Substitutions in a minibinder against a TonB C-terminal domain-containing protein

The target is a TonB C-terminal domain-containing protein from Candidatus Rokubacteria bacterium.

Target sequence: MLSAVALAVLGLIDSATAQALHTQVANSLRVEWQRTTSLGGRPAIEGYVYNDSQFRIGGVRLRVEILDGSNQVVGETFGWVYGNIASRGRWPFSMPPPPADKSFRVAVESFHLVAREALGESP

Starting binder sequence: MKIIKEKQDIPNGKLYVTPIEFEGIDYYLLLHDYDNEPPIVMVIIDEGDGNPDPVSLSSDPDDPEYLKLFYDELKKKVPEEVIEVVKEILKEL

Predicted complex (target, then binder):
């Protein structure tokens, strides 16, 4: 009993530590974006994901929540950010826009940690 | 450098990526082929300073009027040698 409980607690501590670090980095990510029509006449969302953490991250997936007039989520779509985003760096993205008659919000849905790094490393 | 290096299936489409290195600068040609939307073509200019600069096209790359706009924007930021590679890759997609 005690050995099995001790092993489970140690496993939970390792998971909790990894999740706490991941949450800390997630709180350091910002998405800035705008609708654009500047090239080709079709609207898009273009912007950047800023990584204010000390870690290189990758696999960034954006979630766009589409809102009605009562700010209820009535749909979703996704964006993808190619490459790794350096510690204290940013990386651009472009994606199709949600319907023009609806509000929306954009956030990072998922990512993974790549490495703790010194400033200025290339992907 | 005319090689399309990778294709990735993503939940709402496909991503085609061609890295191009020229004179110490990395350029990434991206084609995001989203389901039920016109594709988005982007060139990302990465000088290794953590602050890459994009040029993007938000319409069908088979439309010559929109491609002209895209190449005109590329000319402002990207060497002609790299633009010729971009043109070659886009013809083959």
């Amino acid at each position: 009993m005690l050995s099995a409980v001790a092993l489970a607690v140690l496993g939970l501590i390792d998971s909790a530590t990894a999740q706490a670090l991941h949450t800390q980095v997630a709180n350091s990510l910002r998405v800035e974006w705008q609708r654009t029509t500047s090239l080709g006449g079709r609207p898009a969302i273009e912007g950047y994901v800023y990584n204010d953490s000390q870690f290189r991250i990758g696999g960034v997936r954006l979630r766009v929540e589409i809102l009605d007039g009562s700010n209820q989520v009535v749909g979703e779509t996704f964006g993808w950010v190619y490459g790794n985003i350096a510690s204290r760096g940013r990386w651009p993205f472009s994606m199709p826009p949600p319907p023009a008659d609806k509000s929306f919000r954009v956030a990072v849905e998922s990512f993974h940690l790549v490495a703790r790094e010194a400033l200025g490393e290339s992907p | 450098m005319k090689i399309i290096k990778e294709k990735q299936d993503i939940p709402n489409g496909k991503l085609y990526v061609t890295p191009i290195e020229f004179e110490g600068i990395d350029y990434y040609l991206l084609l995001h082929d989203y389901d039920n939307e016109p594709p988005i073509v982007m060139v990302i200019i990465d000088e290794g300073d953590g602050n890459p600069d994009p040029v993007s096209l938000s319409s069908d790359p088979d439309d010559p009027e929109y491609l002209k706009l895209f190449y005109d924007e590329l000319k402002k930021k990207v060497p002609e040698e790299v633009i010729e590679v971009v043109k070659e890759i886009l013809k083959e997609l």

All structures here are computed rather than measured, as is every judgment that binding rises, falls or holds steady.

1. Problem: How does E37Q/P54G, in a binder loop and strand 5, compare with the baseline, the best design so far? Solution: The score is about level, and the baseline stays. Gln37 rests against target Pro96 as Glu37 did. Gly54 gives up most of proline's packing on target Tyr48 and Pro92, while binder Asp53 gains a salt bridge to target Arg90, so gains and losses may cancel.

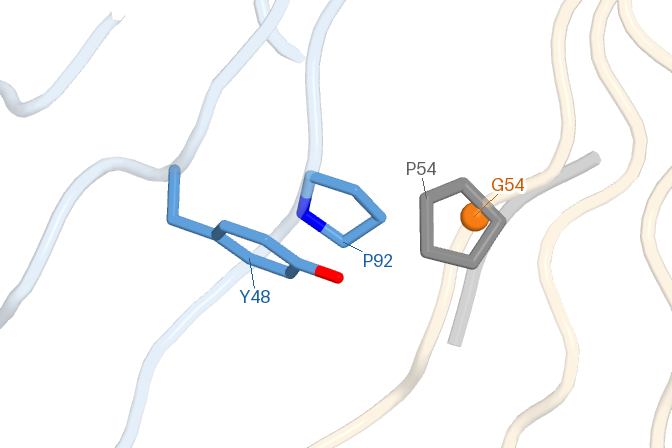
P54G beside target Tyr48 and Pro92, with the old side chain gray, the new one orange and target residues blue. In every panel, a dashed line is a polar contact in that particular model; the text follows the consensus of the predictions, so the two can differ.

2. Problem: What follows from S59A, in the binder loop after strand 5? Solution: There is a predicted gain, and this mutant becomes the baseline. Ser59 lay against target Arg42, whereas Ala59, lacking the hydroxyl, has no lasting contact with the target. The contacts do not explain the gain.

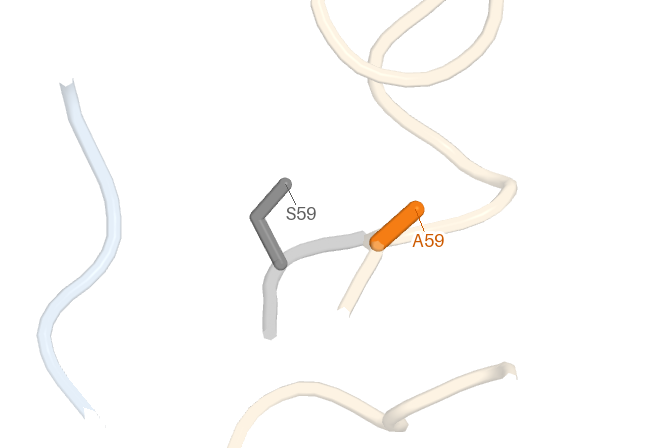
S59A, with the old binder laid onto the new pose and no target residue near enough to draw.

3. Problem: How does P11N, in the loop after binder strand 1, fare? Solution: It underperforms in silico and is dropped. Pro11 packs against target Arg61, but Asn11 only grazes Arg61 and Phe78. Binder Ser58 also loses its hydrogen bond to target Glu46. A short, neutral amide seems to offer little in exchange for the proline ring.

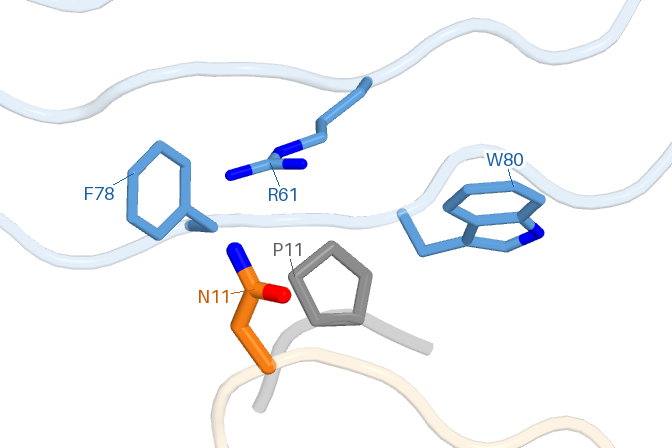
P11N with target Arg61, Phe78 and Trp80.

4. Problem: What does Y34P/I44N do in binder strands 3 and 4? Solution: The modelled interface deteriorates severely, and the mutant is discarded. In the baseline, Tyr34 covers target Met95 and Pro96, and Ile44 meets target Trp91 and Pro92. The mutant cannot be placed on the target with confidence. Proline can disrupt a strand, and asparagine is a poor partner for nonpolar rings, so either could be responsible.

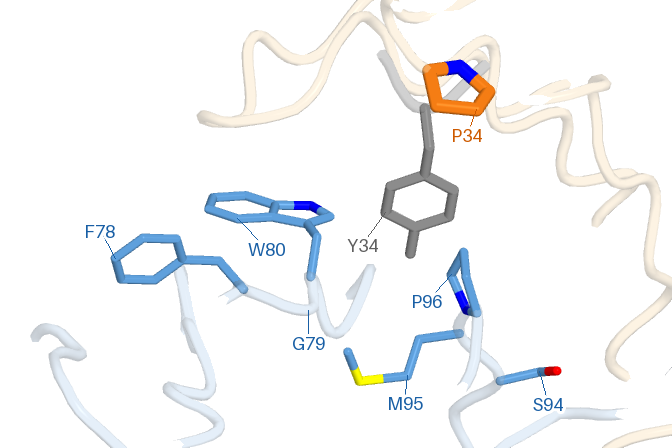
Y34P, with the mutant laid onto the earlier design's pose, near target Phe78, Trp80, Met95 and Pro96.

5. Problem: How does L30F, in binder strand 3, compare? Solution: It is inferior by the score, so leucine stays. Both side chains pack against target Tyr82. Elsewhere, binder Tyr34, Pro54 and Ser58 lose contact with target Met95, Tyr48 and Glu46, respectively. The bulkier ring may shift the binder enough to loosen distant contacts.

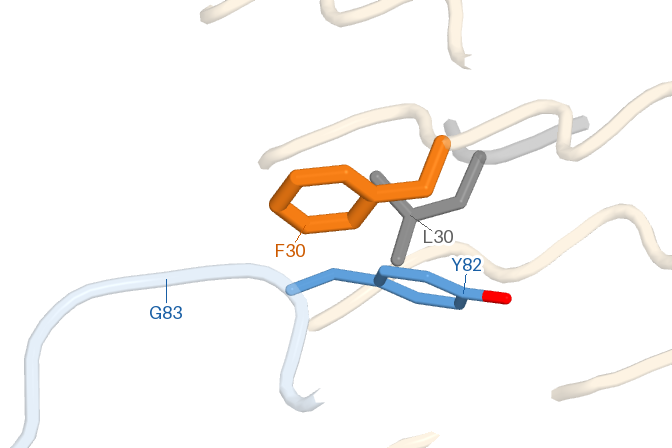
L30F with target Tyr82 and Gly83.

6. Problem: What is the effect of L30N/G50S, in binder strand 3 and the loop after strand 4? Solution: A large predicted loss leaves the baseline in place. Asn30 hardly reaches target Tyr82, which Leu30 packed against, and binder Pro54 parts from target Tyr48. Ser50 retains glycine's backbone hydrogen bond with target Arg90. Lost nonpolar packing is a plausible cause, but a cost from serine cannot be excluded.

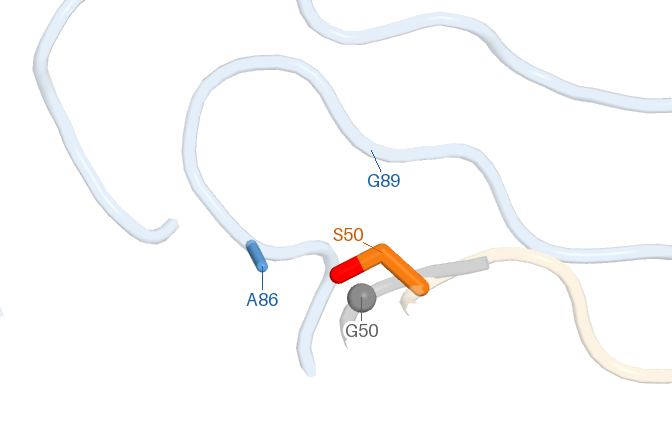
G50S with target Ala86 and Gly89.

7. Problem: How does P11E/E88K, in the loop after binder strand 1 and in helix 2, fare? Solution: It outperforms in silico and becomes the baseline. Where proline simply packed on target Arg61, Glu11 forms a salt bridge with it and leans on target Phe78. Binder Phe70 picks up target Leu39, and binder Ser58 trades its hydrogen bond to target Glu46 for one to the Arg42 backbone. Position 88 has no stable target contact either way. The charge pairing is the likelier explanation, though the substitutions are not separated.

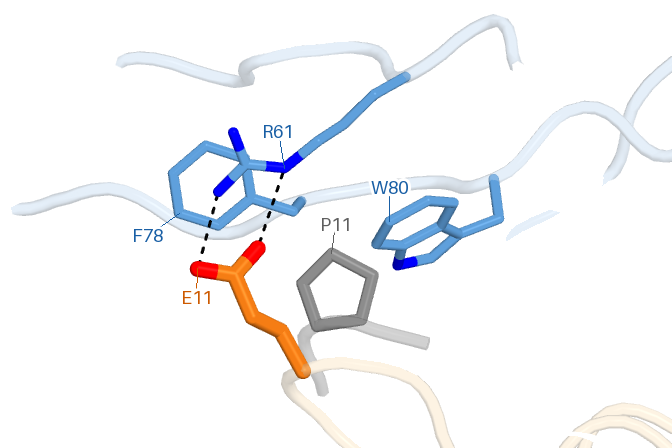
P11E with target Arg61, Phe78 and Trp80.

8. Problem: What happens with L69I, in binder helix 1? Solution: The mutant is far inferior by the score and is set aside. Ile69 packs on target Leu39, which Leu69 only brushed, but neighbouring binder Phe70 loses that contact. Even a new salt bridge from binder Asp53 to target Arg90 does not compensate. Isoleucine branches next to the backbone and may sit less well in this helix.

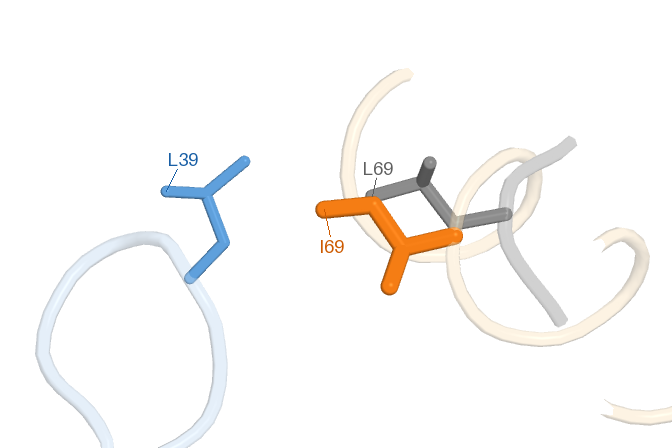
L69I with target Leu39.

9. Problem: What does Q8F do in binder strand 1? Solution: The modelled interface improves, and Phe8 joins the baseline. Gln8 made only glancing contact with target Tyr82. Phe8 packs against it, and binder Glu6 gains a hydrogen bond to the same tyrosine. The aromatic ring probably helps by extending the nonpolar pocket that binder Leu15, Val17, Tyr28 and Leu30 form around Tyr82.

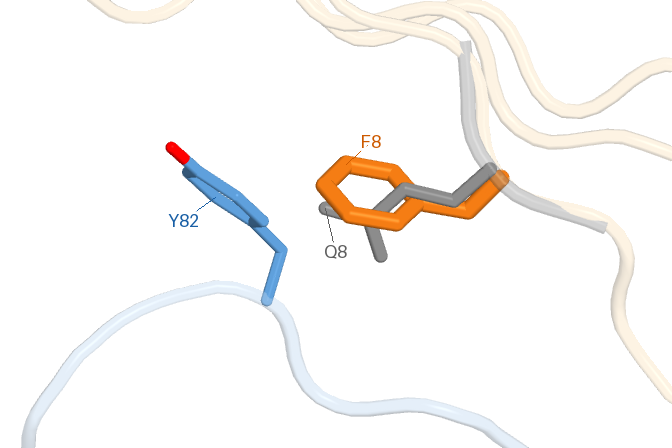
Q8F with target Tyr82.

10. Problem: How does H32Q/S58E, in binder strand 3 and the loop after strand 5, compare? Solution: It underperforms heavily in silico and is not kept. His32 skimmed target Trp80 and Ser94, while Gln32 hydrogen-bonds to the Ser94 backbone. Ser58 bonded to the backbone of target Ser38 and Arg42. Glu58 contacts target Ser38, Ala44 and Ser94, but loses the Arg42 bonds and brings its negative charge near target Glu46. Repulsion may contribute, although this pair cannot settle the cause.

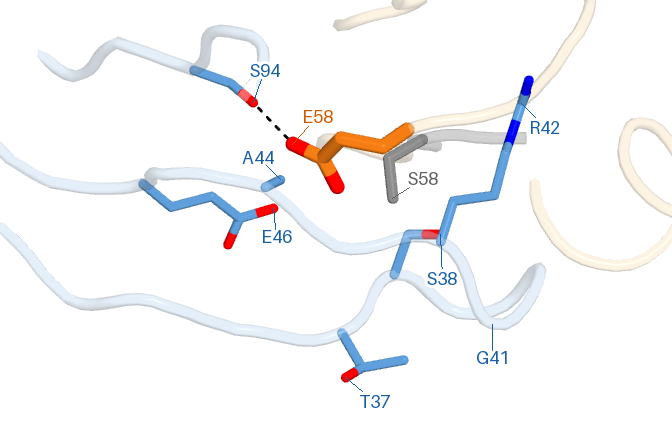
S58E with target Ser38, Arg42, Ala44, Glu46 and Ser94.

11. Problem: What does binder substitution S58E do alone? Solution: The predicted loss is large, and the baseline stands. Glu58 hydrogen-bonds to target Ser94 but presses against the like-charged target Glu46, and serine's bonds to the target Ser38 and Arg42 backbone disappear. This substitution is therefore sufficient for a steep drop. A small hydroxyl seems to fit this target loop better than a long acid.

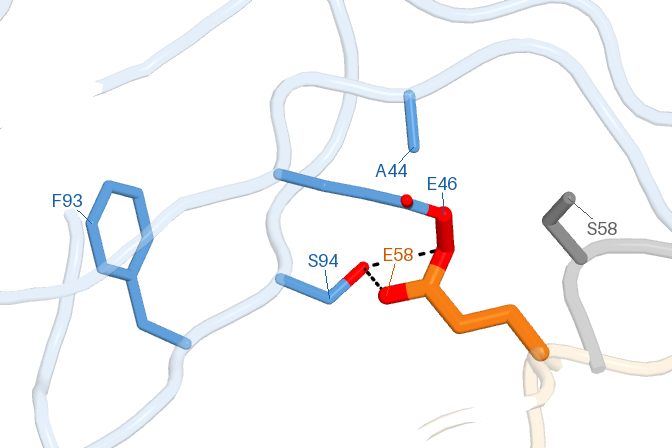
S58E, with the old binder laid onto the new pose, near target Ala44, Glu46, Phe93 and Ser94.

12. Problem: How does G50N, in the loop after binder strand 4, fare? Solution: The modelled interface deteriorates sharply, so glycine remains. Gly50 makes a backbone hydrogen bond with target Arg90. Asn50 loses it and merely grazes target Ala86, while binder Pro52 also leaves Arg90. Serine preserved that bond in mutant 6, so the loop may have trouble accommodating the larger amide.

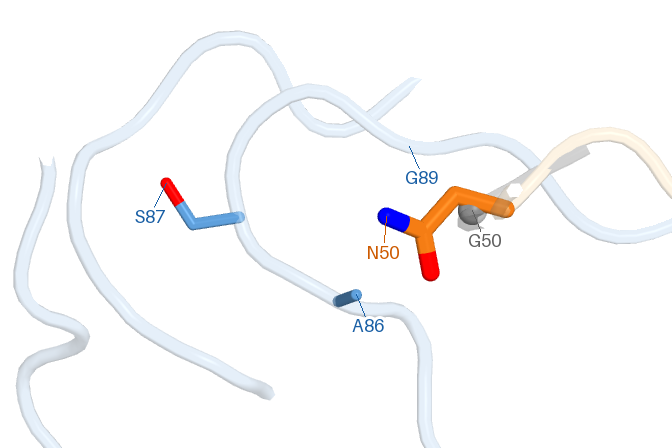
G50N with target Ala86, Ser87 and Gly89.

13. Problem: What follows from P54Y, in binder strand 5? Solution: Predicted binding is essentially unchanged, and the baseline keeps proline. Tyr54 retains the contact with target Pro92 and extends to target Glu46 and Tyr48. However, binder Glu6 loses its bond to target Tyr82, and binder Phe70 leaves target Leu39. The extra local packing appears to be offset elsewhere.

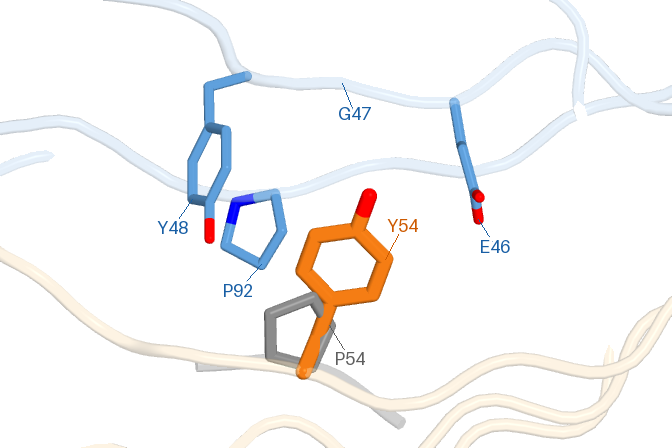
P54Y with target Glu46, Tyr48 and Pro92.

14. Problem: What is the effect of V17F/S58D, in binder strand 2 and the loop after strand 5? Solution: By the score it is greatly inferior, and neither substitution is retained. Phe17 scarcely contacts target Tyr82, unlike valine, and binder Glu6 and Tyr28 lose Tyr82 too, which suggests crowding. Asp58 hydrogen-bonds to target Ser38 but only rests against target Arg42, without serine's bonds to its backbone. Either site could account for the loss.

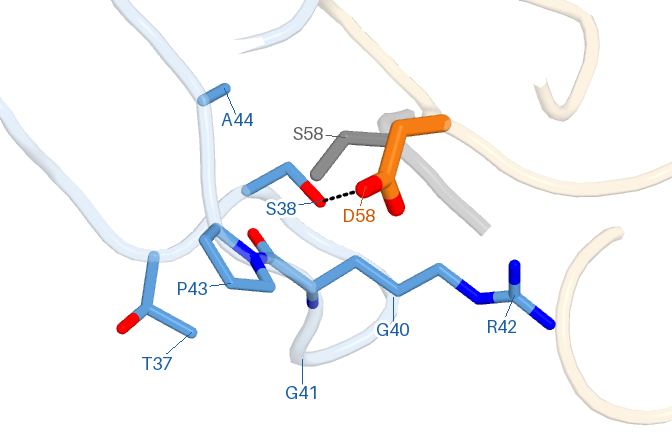
S58D with target Thr37, Ser38, Arg42 and Ala44.

15. Problem: How does E11S, in the loop after binder strand 1, compare? Solution: It brings a predicted loss, so Glu11 stays. Serine replaces the salt bridge and packing on target Arg61 with faint contact to Arg61 and Phe78. Binder Glu6 also loses its bond to target Tyr82. Together with mutant 3, this suggests that short, neutral polar side chains engage the arginine poorly.

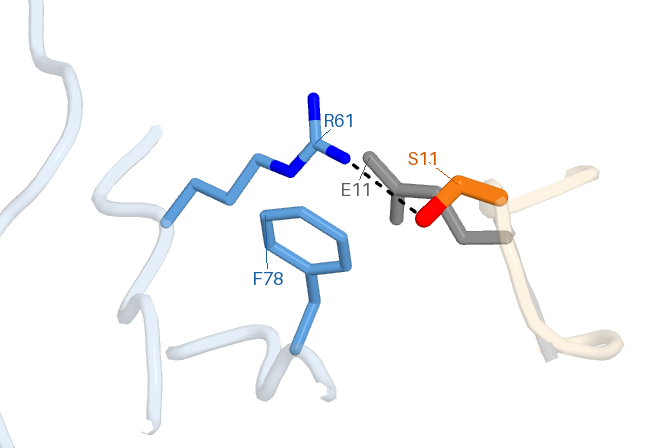
E11S with target Arg61 and Phe78.

16. Problem: What does S56K do in binder strand 5? Solution: In silico it underperforms by a wide margin and is dropped. Ser56 lightly touches target Ser38, Leu39, Glu46 and Ser94. Lys56 lies against Glu46 but forms no salt bridge despite the opposite charge, and binder Pro52 loses target Arg90. The space may be too tight for a long side chain.

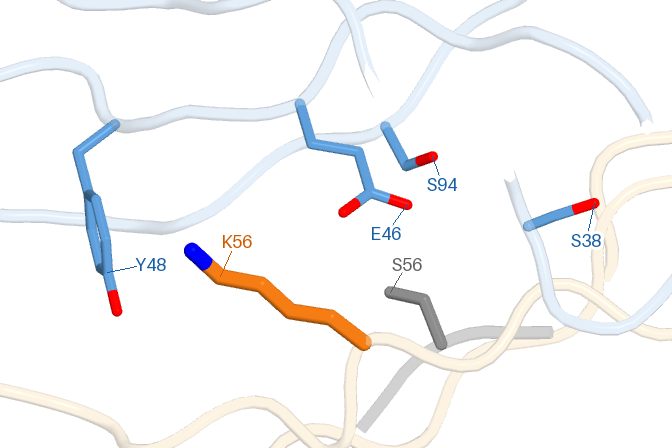
S56K with target Ser38, Glu46, Tyr48 and Ser94.

17. Problem: How does F8L/H32Y, in binder strands 1 and 3, fare? Solution: The modelled interface deteriorates, and the baseline is retained. Leu8 packs on target Tyr82 as Phe8 did, but binder Glu6 loses its bond there and binder Phe70 leaves target Leu39. Tyr32 turns histidine's slight contact with target Trp80 into packing and a hydrogen bond to its backbone. These additions are not enough, and the cost cannot be assigned to one substitution.

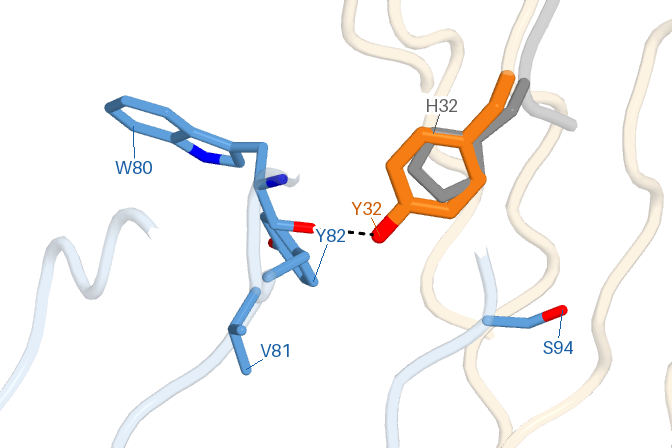
H32Y with target Trp80, Val81, Tyr82 and Ser94.

18. Problem: What happens with P54I, in binder strand 5? Solution: There is a steep predicted loss, and proline is kept. Ile54 packs against target Pro92 just as Pro54 does. Binder Met42 loses target Phe93, while binder Ser56 gains a bond to target Glu46. These shifts hardly explain the size of the drop. Since tyrosine is tolerated, as is glycine alongside E37Q, isoleucine's branched shape may matter more than its bulk.

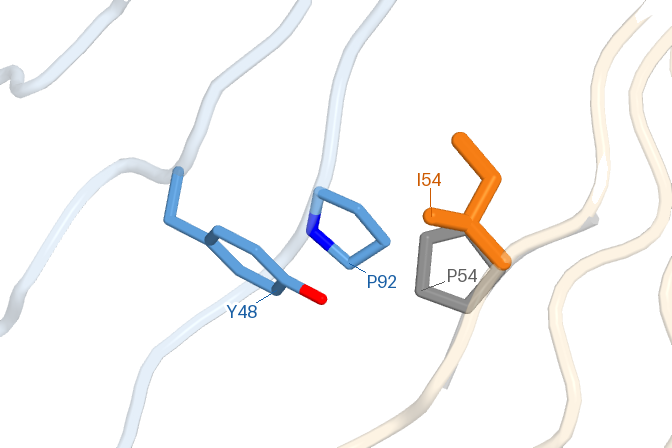
P54I with target Tyr48 and Pro92.

The best design overall is mutant 9, which carries Q8F/P11E/S59A/E88K. It is far superior to the starting binder by the score, and its interface is predicted with confidence.

Final binder sequence: MKIIKEKFDIENGKLYVTPIEFEGIDYYLLLHDYDNEPPIVMVIIDEGDGNPDPVSLSADPDDPEYLKLFYDELKKKVPEEVIEVVKKILKEL

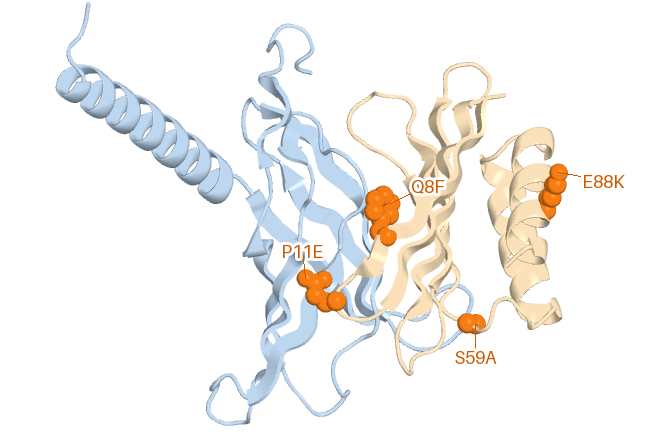
The final complex, with the target pale blue, the binder pale orange and side chains that differ from the start as orange spheres.

The predictions favor a broad, mostly nonpolar binder face over the target's strands. Target Tyr82 is best served by aromatic Phe8 and Tyr28 with aliphatic Leu15, Val17 and Leu30, plus a hydrogen bond from Glu6. Binder Ile10 and Leu15 cover target Trp80, while Tyr34, Ile40, Met42, Ile44 and Pro52 cover the target stretch from Trp91 to Pro96.

Around this core, the models prefer glutamate at binder position 11 to pair with target Arg61, and glycine at 50 for the backbone bond to target Arg90. At the target loop from Ser38 to Arg42, they favor small binder residues, Ser56, Ser58 and Ala59, with Leu57, Leu69 and Phe70 against target Leu39.

The predictions argue against an acid at binder position 58, lysine at 56, asparagine at 50, short neutral polar residues at 11, phenylalanine at 30 and isoleucine at 54 or 69. Mutants that put asparagine at 30 or 44, proline at 34 or phenylalanine at 17 also score poorly, though each is seen only with a second substitution. Added contacts are no guarantee of a predicted gain, particularly when established ones are displaced.